# Shaping a minibinder for elephant interleukin-3

Look first at a tryptophan, almost at the C-terminus of interleukin-3 from the African elephant, Loxodonta africana. Its broad indole ring sits on a helix rich in hydrophobic side chains, and against that helix lies our 63-residue minibinder.

Here is the target: MSSLPTLHLLLLLLSLELQAPKAQGMPVTAPQHYSVMINEIKEILQKSPPLNSATPSDTEKTILRDRASLKPNLDAFLKATENFKEKGGSSISKNLRKFHPCLPKAKPQTASIVIQNDWEDFRGKLYPYLETLKAFLMIKSVWFS

And here is the starting binder: MKFTEEEIEELEEELSDFFTDKEVEEFKREMKSKGRTIVYLKILAIISAFNYYFGGRNGRRRR

Predicted complex (target, then binder):
């Protein structure tokens, strides 16, 4: 007997129960604020032409989707923004830094994404990372509503 | 019907993989103040959601 339908039901029930606005006891970064900060980054990325690269690879996608790698990957993206100041890297960095205290400490030897000094590579990897980050933070917010 | 200190410590270790130290302290406060069944179901649901979404992409139980 598979546990997949049970997990979907639990996730749906929990999401519905905890969609109400949260109390004031939470840190300054609420779920709604995460979405705004992520959307601001996406708007900066969208000023360039649509992506048509094969990046990221399947191996890279696995790292970008890995919950355990969320913090090391954030550090990699933060470092990479230093190379893209003309593309809005400082604004991207400002918003990304706000997520750092929200992420659990990584275990030693946790893989992190490698980002080449290429705007298309950076964009292509940051988009799926942001979706993973958004999902992680939304699941966490369920407890604190 | 409250969690014992031993139960809190066991759940704390499980929660630390997903939550910051500050968030774990908030869980511990709720474990001490609310009904055991409701809190336990919420913790199971949250950990299950994390494992399903993040741990279920390929061969999760056997990696």
């Amino acid at each position: 007997m598979s546990s997949l339908p049970t997990l979907h039901l639990l996730l749906l029930l929990l999401s519905l129960e905890l969609q109400a606005p949260k109390a004031q006891g939470m840190p300054v970064t609420a779920p709604q604020h995460y979405s705004v900060m992520i959307n601001e980054i996406k708007e900066i990325l969208q000023k360039s032409p649509p992506l048509n690269s094969a990046t990221p690879s399947d191996t890279e996608k696995t790292i970008l989707r890995d919950r355990a790698s969320l913090k090391p990957n954030l550090d990699a993206f933060l470092k990479a923004t230093e190379n893209f100041k003309e593309k809005g890297g400082s604004s991207i960095s400002k918003n990304l830094r706000k997520f750092h205290p929200c992420l659990p400490k990584a275990k030693p030897q946790t893989a992190s994404i490698v980002i080449q000094n290429d705007w298309e590579d950076f964009r292509g990897k940051l988009y799926p990372y942001l979706e993973t980050l958004k999902a992680f933070l939304m699941i966490k917010s369920v407890w604190f509503s | 019907m409250k969690f014992t200190e031993e139960e809190i410590e066991e759940l704390e270790e499980e929660l630390s993989d997903f939550f910051t130290d500050k968030e774990v302290e908030e869980f511990k406060r709720e474990m001490k103040s609310k009904g055991r069944t409701i809190v336990y179901l919420k913790i199971l649901a949250i950990i299950s959601a994390f494992n399903y979404y993040f741990g279920g992409r390929n061969g999760r139980r056997r990696r």

Every structure and outcome here comes from a prediction, not from an experiment.

That tryptophan is the target's W143, and at the outset binder residues F27, K42 and I46 rest against it. Further along binder helix 3, F50, Y53 and F54 cover the target's T132, A135, F136, I139 and K140. Binder helix 1 meets target R67, the following loop reaches target C102, K140 and F144, and helix 2 supplies E23 for a salt bridge with target K140. We make each variant from the best binder so far, the working design, and judge it against that design.

## 1. F18Y/F27M/A49L

We begin with F18Y/F27M/A49L, which is predicted to be beneficial. In helix 1, Y18 lies against target R67 as the phenylalanine does, and in helix 2, M27 keeps the contact with target W143. In helix 3, alanine only grazes target L11 and I139, whereas L49 settles onto I139. The larger side chain may fill a gap, though we cannot divide the credit. All three edits enter the working design.

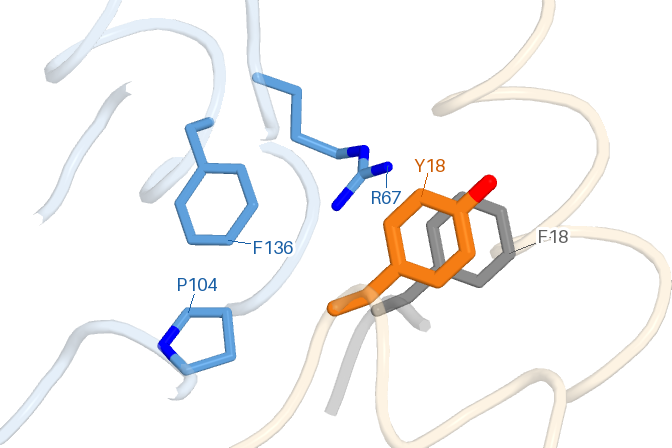
F18Y, with the old side chain in gray, the new one in orange, and target R67, P104 and F136 in blue. Each close-up shows one of several predicted models, with close polar atoms joined by dashes; the discussion ignores those that don't recur across predictions.

## 2. Y53L

Y53L is predicted to be deleterious. Both side chains reach from helix 3 to target I139, but with leucine the binder shifts its position. Perhaps the flat ring provides a seat that a shorter, branched side chain cannot reproduce. We keep the tyrosine.

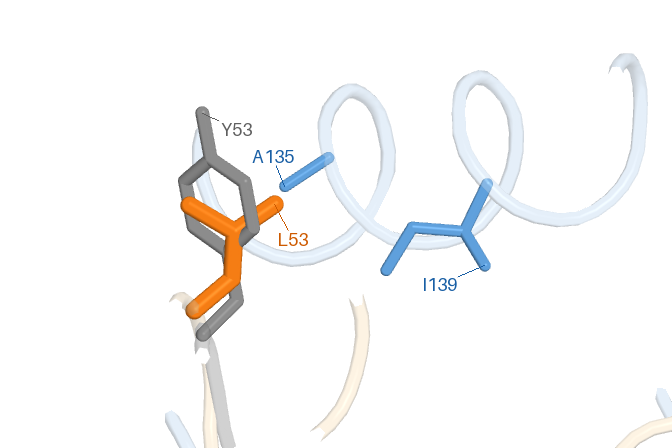
Y53L beside target A135 and I139, with the old binder laid onto the new pose.

## 3. F19R/E23K/E26A

For F19R/E23K/E26A, the prediction is strongly deleterious. In the working design, loop residue F19 lies against target K140 and F144, E23 pairs with that lysine and touches F144, and E26 brushes the same ring. The variant cannot be placed reliably on the target. Two new positive charges near a lysine are a plausible cause, as is the lost aromatic ring, and we discard the set.

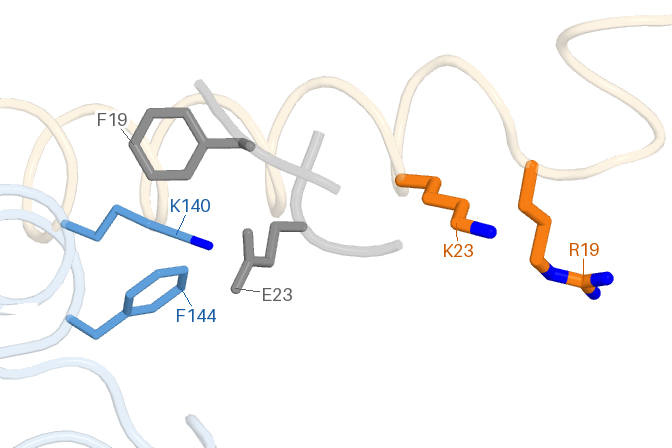
E23K and F19R near target K140 and F144, with the variant laid onto the earlier design's pose.

## 4. T20M

T20M is predicted to be strongly deleterious. Threonine sits in the binder's loop against target C102, and with methionine no dependable complex emerges. A long side chain may not fit here, or threonine may help shape the turn into helix 2. T20 stays.

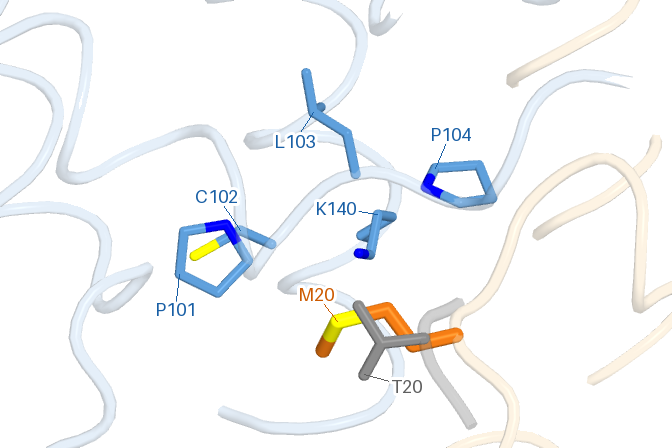
T20M among target P101, C102, L103, P104 and K140.

## 5. I46G

Now take I46G, whose predicted effect is strongly deleterious. Isoleucine extends from helix 3 onto target V142 and W143, while the glycine variant has no well-defined docking. Glycine removes that hydrophobic surface and also tends to loosen helices, so either effect could contribute. We retain I46.

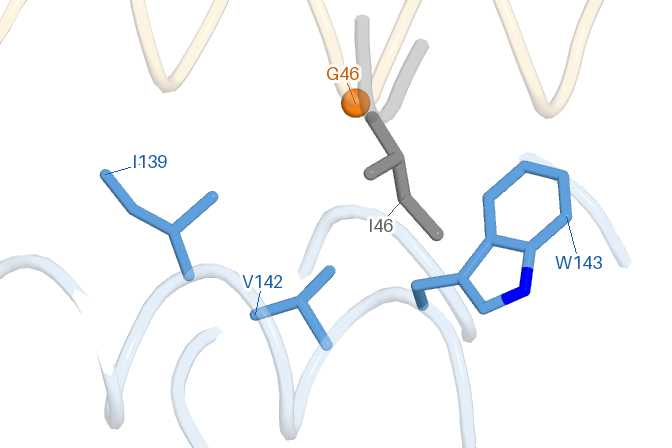
I46G facing target I139, V142 and W143.

## 6. K34T/S48A/F50W

Together, K34T/S48A/F50W are predicted to be deleterious. Binder K34 and S48 have no consistent partner on the target, but F50 nestles against target F136, I139 and K140. After the edits, the binder's placement is uncertain. We might suspect that tryptophan is too bulky, although the other edits could disturb the binder itself. None is kept.

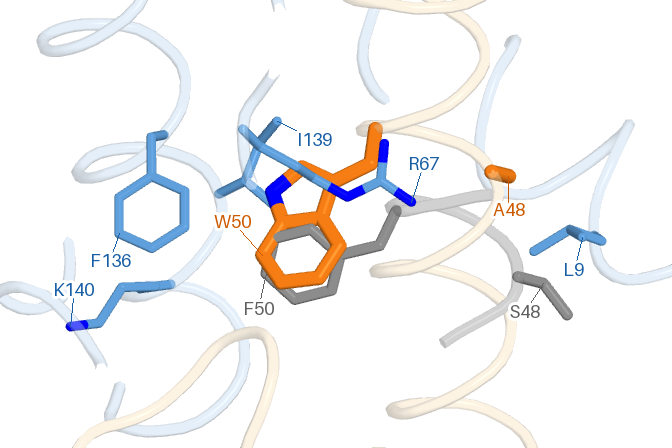
F50W and S48A with target L9, R67, F136, I139 and K140.

## 7. F19E

On its own, F19E is predicted to be strongly deleterious. The phenylalanine contacts target K140 and F144, and the glutamate variant finds no convincing position. You might expect an acid to suit a nearby lysine, but much of a lysine is hydrocarbon. That stem and the neighboring ring seem to call for a nonpolar partner, so F19 remains.

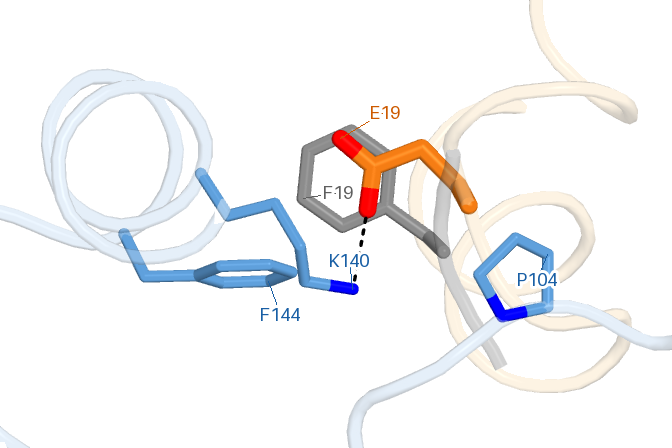
F19E near target P104, K140 and F144.

## 8. F19Y/E23S/L49I

F19Y/E23S/L49I comes out as strongly deleterious in the prediction. The edits add a hydroxyl to the ring facing target K140 and F144, remove the acid that pairs with K140, and move the branch point of the side chain on target I139. With no trustworthy structure for the variant, we cannot tell which matters most. The working design stands.

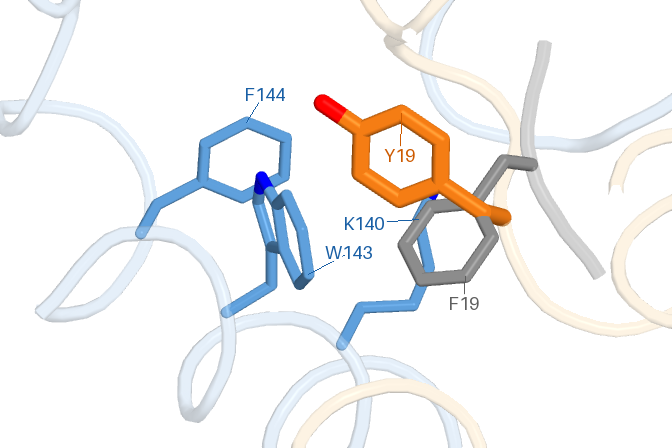
F19Y with target K140, W143 and F144, the variant superimposed on the earlier design's pose.

## 9. E23H/I43L/F54Y

The combination E23H/I43L/F54Y is predicted to be strongly deleterious. Beforehand, binder E23 pairs with target K140, I43 touches target W143, and F54 sits among target R67, T132, A135 and F136. Afterward, the arrangement is unresolved, and we drop these edits. Every variant lacking E23 fares badly, which hints that its salt bridge matters, but each carries other edits too.

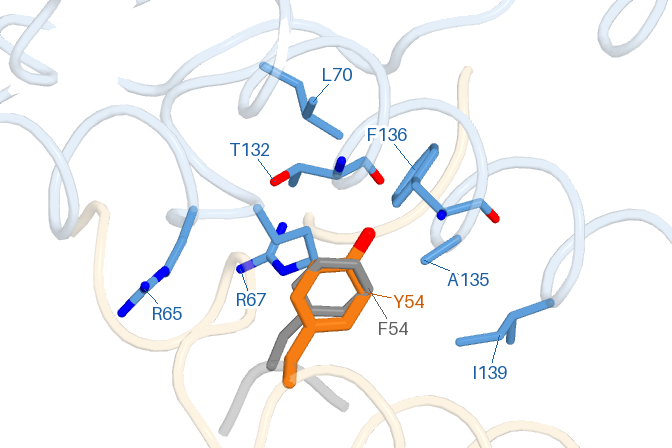
F54Y amid target R67, T132, A135 and F136, with the variant laid onto the earlier design's pose.

## 10. Y52F

Y52F is predicted to be neutral. Although this helix 3 tyrosine touches target L4 and L7 in the starting complex, it has no lasting contact in the working design, and neither does phenylalanine. The hydroxyl appears dispensable here, but with nothing gained, Y52 stays.

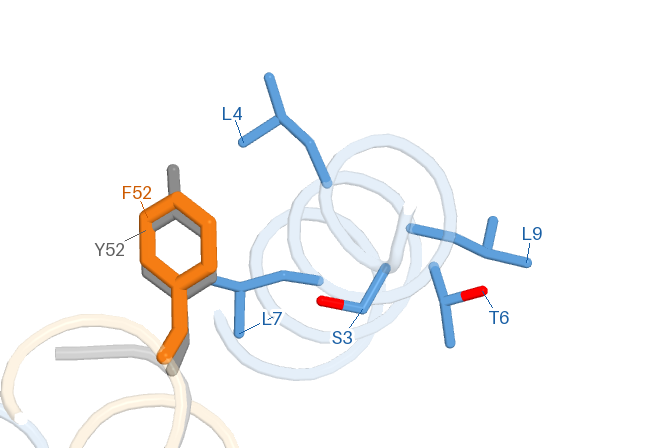
Y52F alongside target S3, L4, T6, L7 and L9.

## 11. Y18Q/A45S/I46L

With Y18Q/A45S/I46L, the predicted effect is deleterious. In the working design, Y18 leans on target R67, I46 meets target V142 and W143, and A45 has no regular partner. The variant's docking is too uncertain to read. Losing a ring beside the arginine or reshaping the contact with the tryptophan could each be costly. We carry none of these forward.

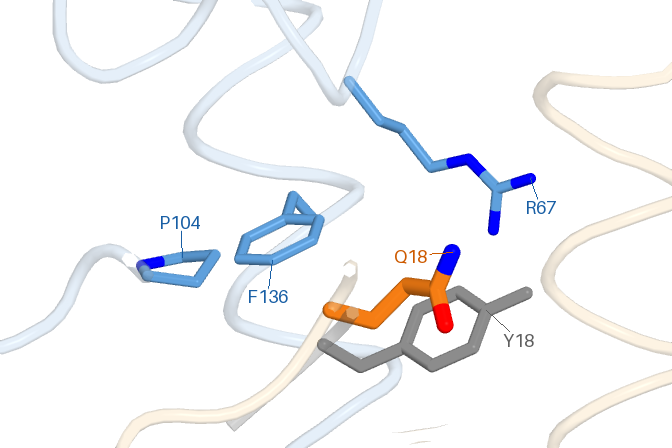
Y18Q next to target R67, P104 and F136.

## 12. E26K

The charge reversal E26K is predicted to be neutral. Glutamate in helix 2 only skims target F144; lysine rests against it, and binder M27 now reaches that ring too. So added contacts need not improve a design, and this position seems to accept either charge. The working design keeps E26.

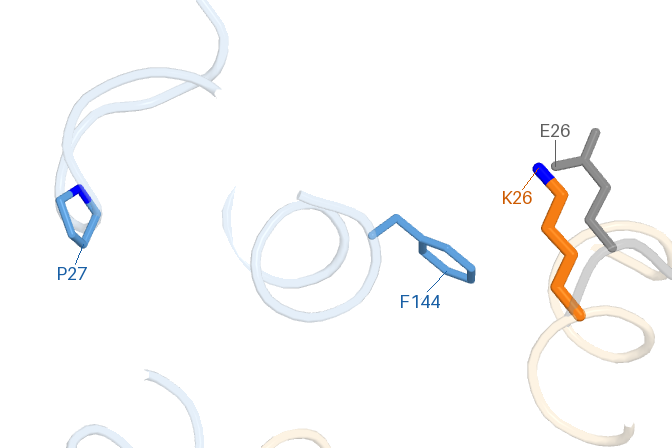
E26K with target P27 and F144.

## 13. F50M

F50M is predicted to be beneficial. Methionine preserves the packing on target F136 and I139 while giving up the contact with target K140, and elsewhere binder V39 gains a contact with target W143. A slimmer, flexible side chain that is still hydrophobic may let helix 3 settle more comfortably. That reading also fits the setback for the variant containing F50W. M50 joins the working design.

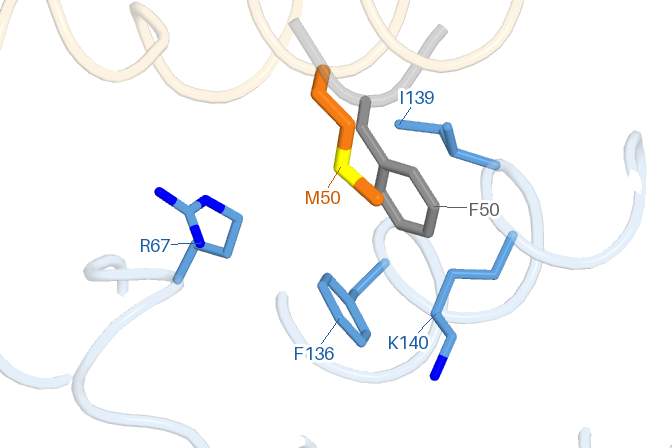
F50M among target R67, F136, I139 and K140.

## 14. L49F

Next door, L49F is predicted to be strongly deleterious. Either residue touches target I139, so look at the changes elsewhere. Binder D21 gains a salt bridge to target K105, while binder E26 and M50 pick up target F144 and K140, respectively. But binder F19 and V39 lose target W143, and K42 loses its hydrogen bond to that residue's backbone. The bulkier ring may lever the binder away from the tryptophan, at a cost the gains do not repay. We keep L49.

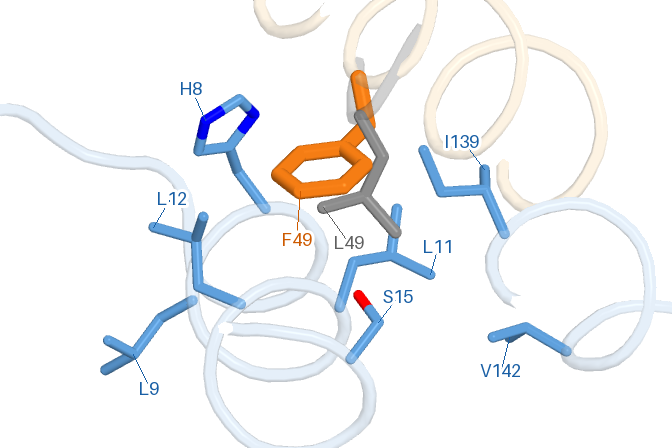
L49F surrounded by target L9, L11, L12, I139 and V142.

## 15. L41P

For L41P, the prediction is strongly beneficial. Neither leucine nor proline makes a persistent contact with the target, and the contact gained is a distant one, between binder Y18 and target F136. Proline usually disrupts a helix, so it might adjust the early part of helix 3, but the contacts do not explain an effect this large. P41 becomes part of the working design.

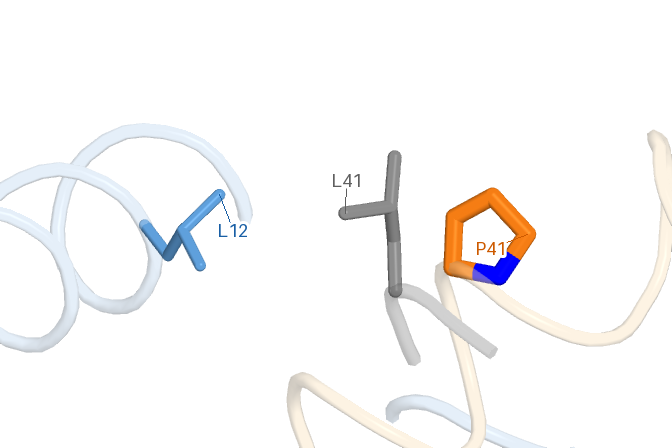
L41P shown with target L12.

## 16. I46L

Tested alone, I46L is predicted to be strongly deleterious. Leucine still meets target V142 and W143 and adds I139, but the binder moves. Its M50 gains target K140, while F19 loses target W143 and K42 loses a hydrogen bond to the backbone of target S145. These side chains are isomers, so shape is the likely issue. Taken with the glycine variant, this suggests a need for both the bulk and the branching of isoleucine, which we retain.

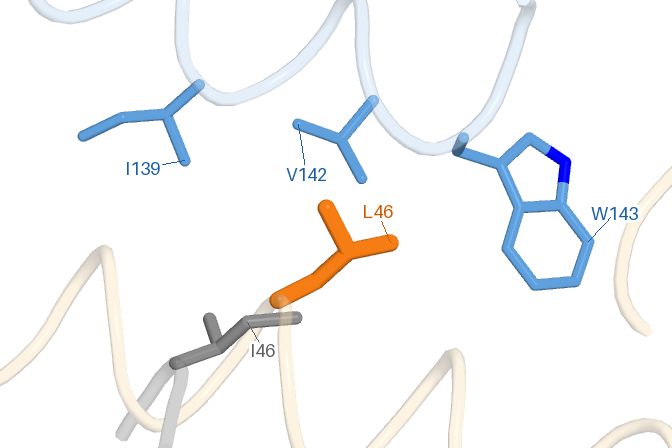
I46L against target I139, V142 and W143.

## 17. E30D

E30D has a deleterious predicted effect. Both acids reach from helix 2 to target W143, so the contacts offer no clear explanation. Aspartate is shorter by a methylene and less comfortable in a helix, and either difference might weaken its support of the indole. E30 stays.

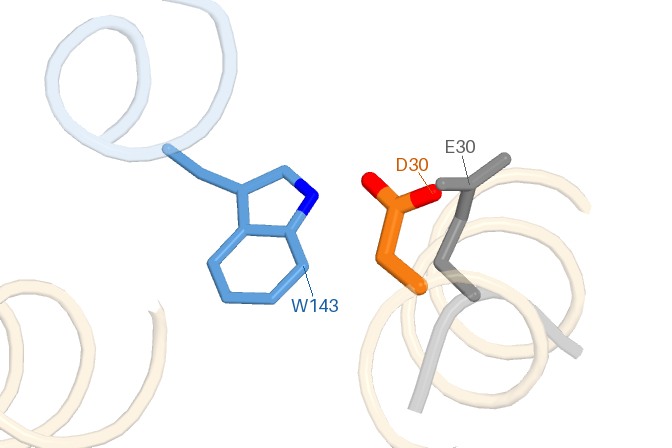
E30D beside target W143.

## 18. M50R

M50R is predicted to be strongly deleterious. In place of methionine's packing on target F136 and I139, we have a positive charge close to target R67. The binder shifts, its Y53 and F54 picking up target M138 and I139, respectively, while D17 loses its backbone hydrogen bond with target R67. Repulsion and lost hydrophobic packing probably act together. We stay with methionine.

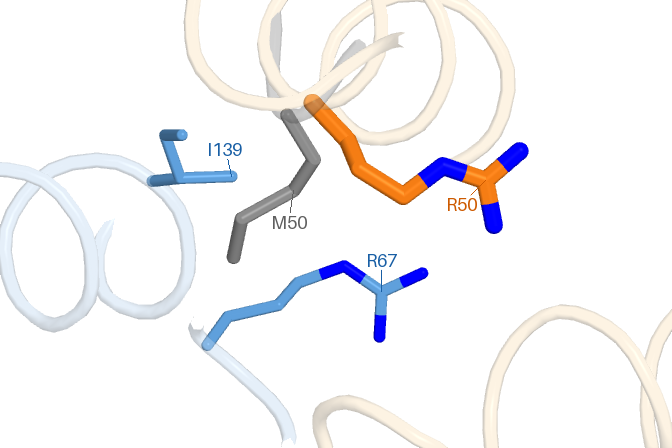
M50R near target R67 and I139, with the old binder laid onto the new pose.

## 19. Y53N

The prediction for Y53N is strongly deleterious. Tyrosine spans target A135 and I139, whereas the small, polar asparagine reaches only I139. Since leucine also falls short here, the position seems to favor a broad aromatic surface over simple hydrophobicity. Y53 remains.

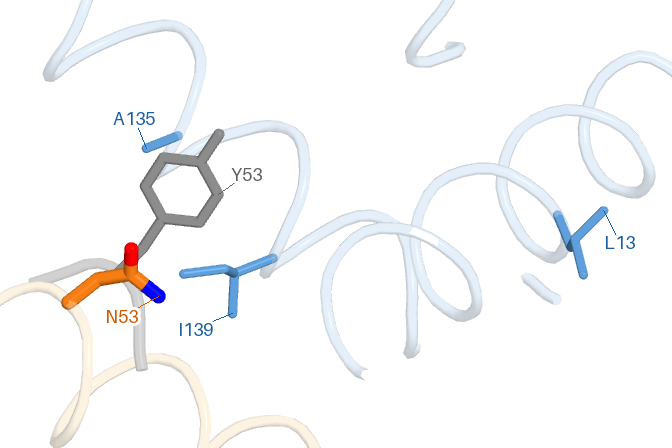
Y53N with target L13, A135 and I139.

## What this target wants

The best design overall carries F18Y/F27M/L41P/A49L/F50M, from variants 1, 13 and 15. Together these edits are predicted to be strongly beneficial relative to the start, and the interface is modelled with confidence.

Here is its sequence: MKFTEEEIEELEEELSDYFTDKEVEEMKREMKSKGRTIVYPKILAIISLMNYYFGGRNGRRRR

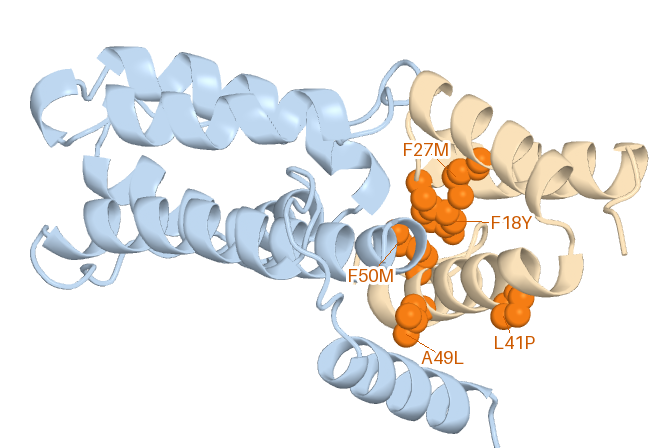
The whole final complex, with the target in pale blue, the binder in pale orange, and side chains that differ from the start as orange spheres.

So come back to the tryptophan. The predictions favor a binder that surrounds target W143, here with F19, M27, E30, V39, K42, I43 and I46, while K42 also hydrogen bonds to the backbone of target S145. They prefer isoleucine at binder position 46, phenylalanine at 19, and glutamate over aspartate at 30.

Along the target's hydrophobic stretch from T132 to I139, they favor leucine at binder position 49, flexible methionine at 50 and an aromatic ring at 53, with F54 alongside. Around the edges, the favored design keeps a compact T20 in the loop, D17 and Y18 against target R67, and E23 paired with target K140, although no variant tests that salt bridge alone. Proline at binder position 41 helps in this scaffold, for reasons too unclear to make a rule.

The predictions argue against charge at binder positions 19 and 50, extra bulk at 20 and 49, and smaller side chains at 46 and 53. They also warn against trading away contacts around target W143, even when new ones appear elsewhere.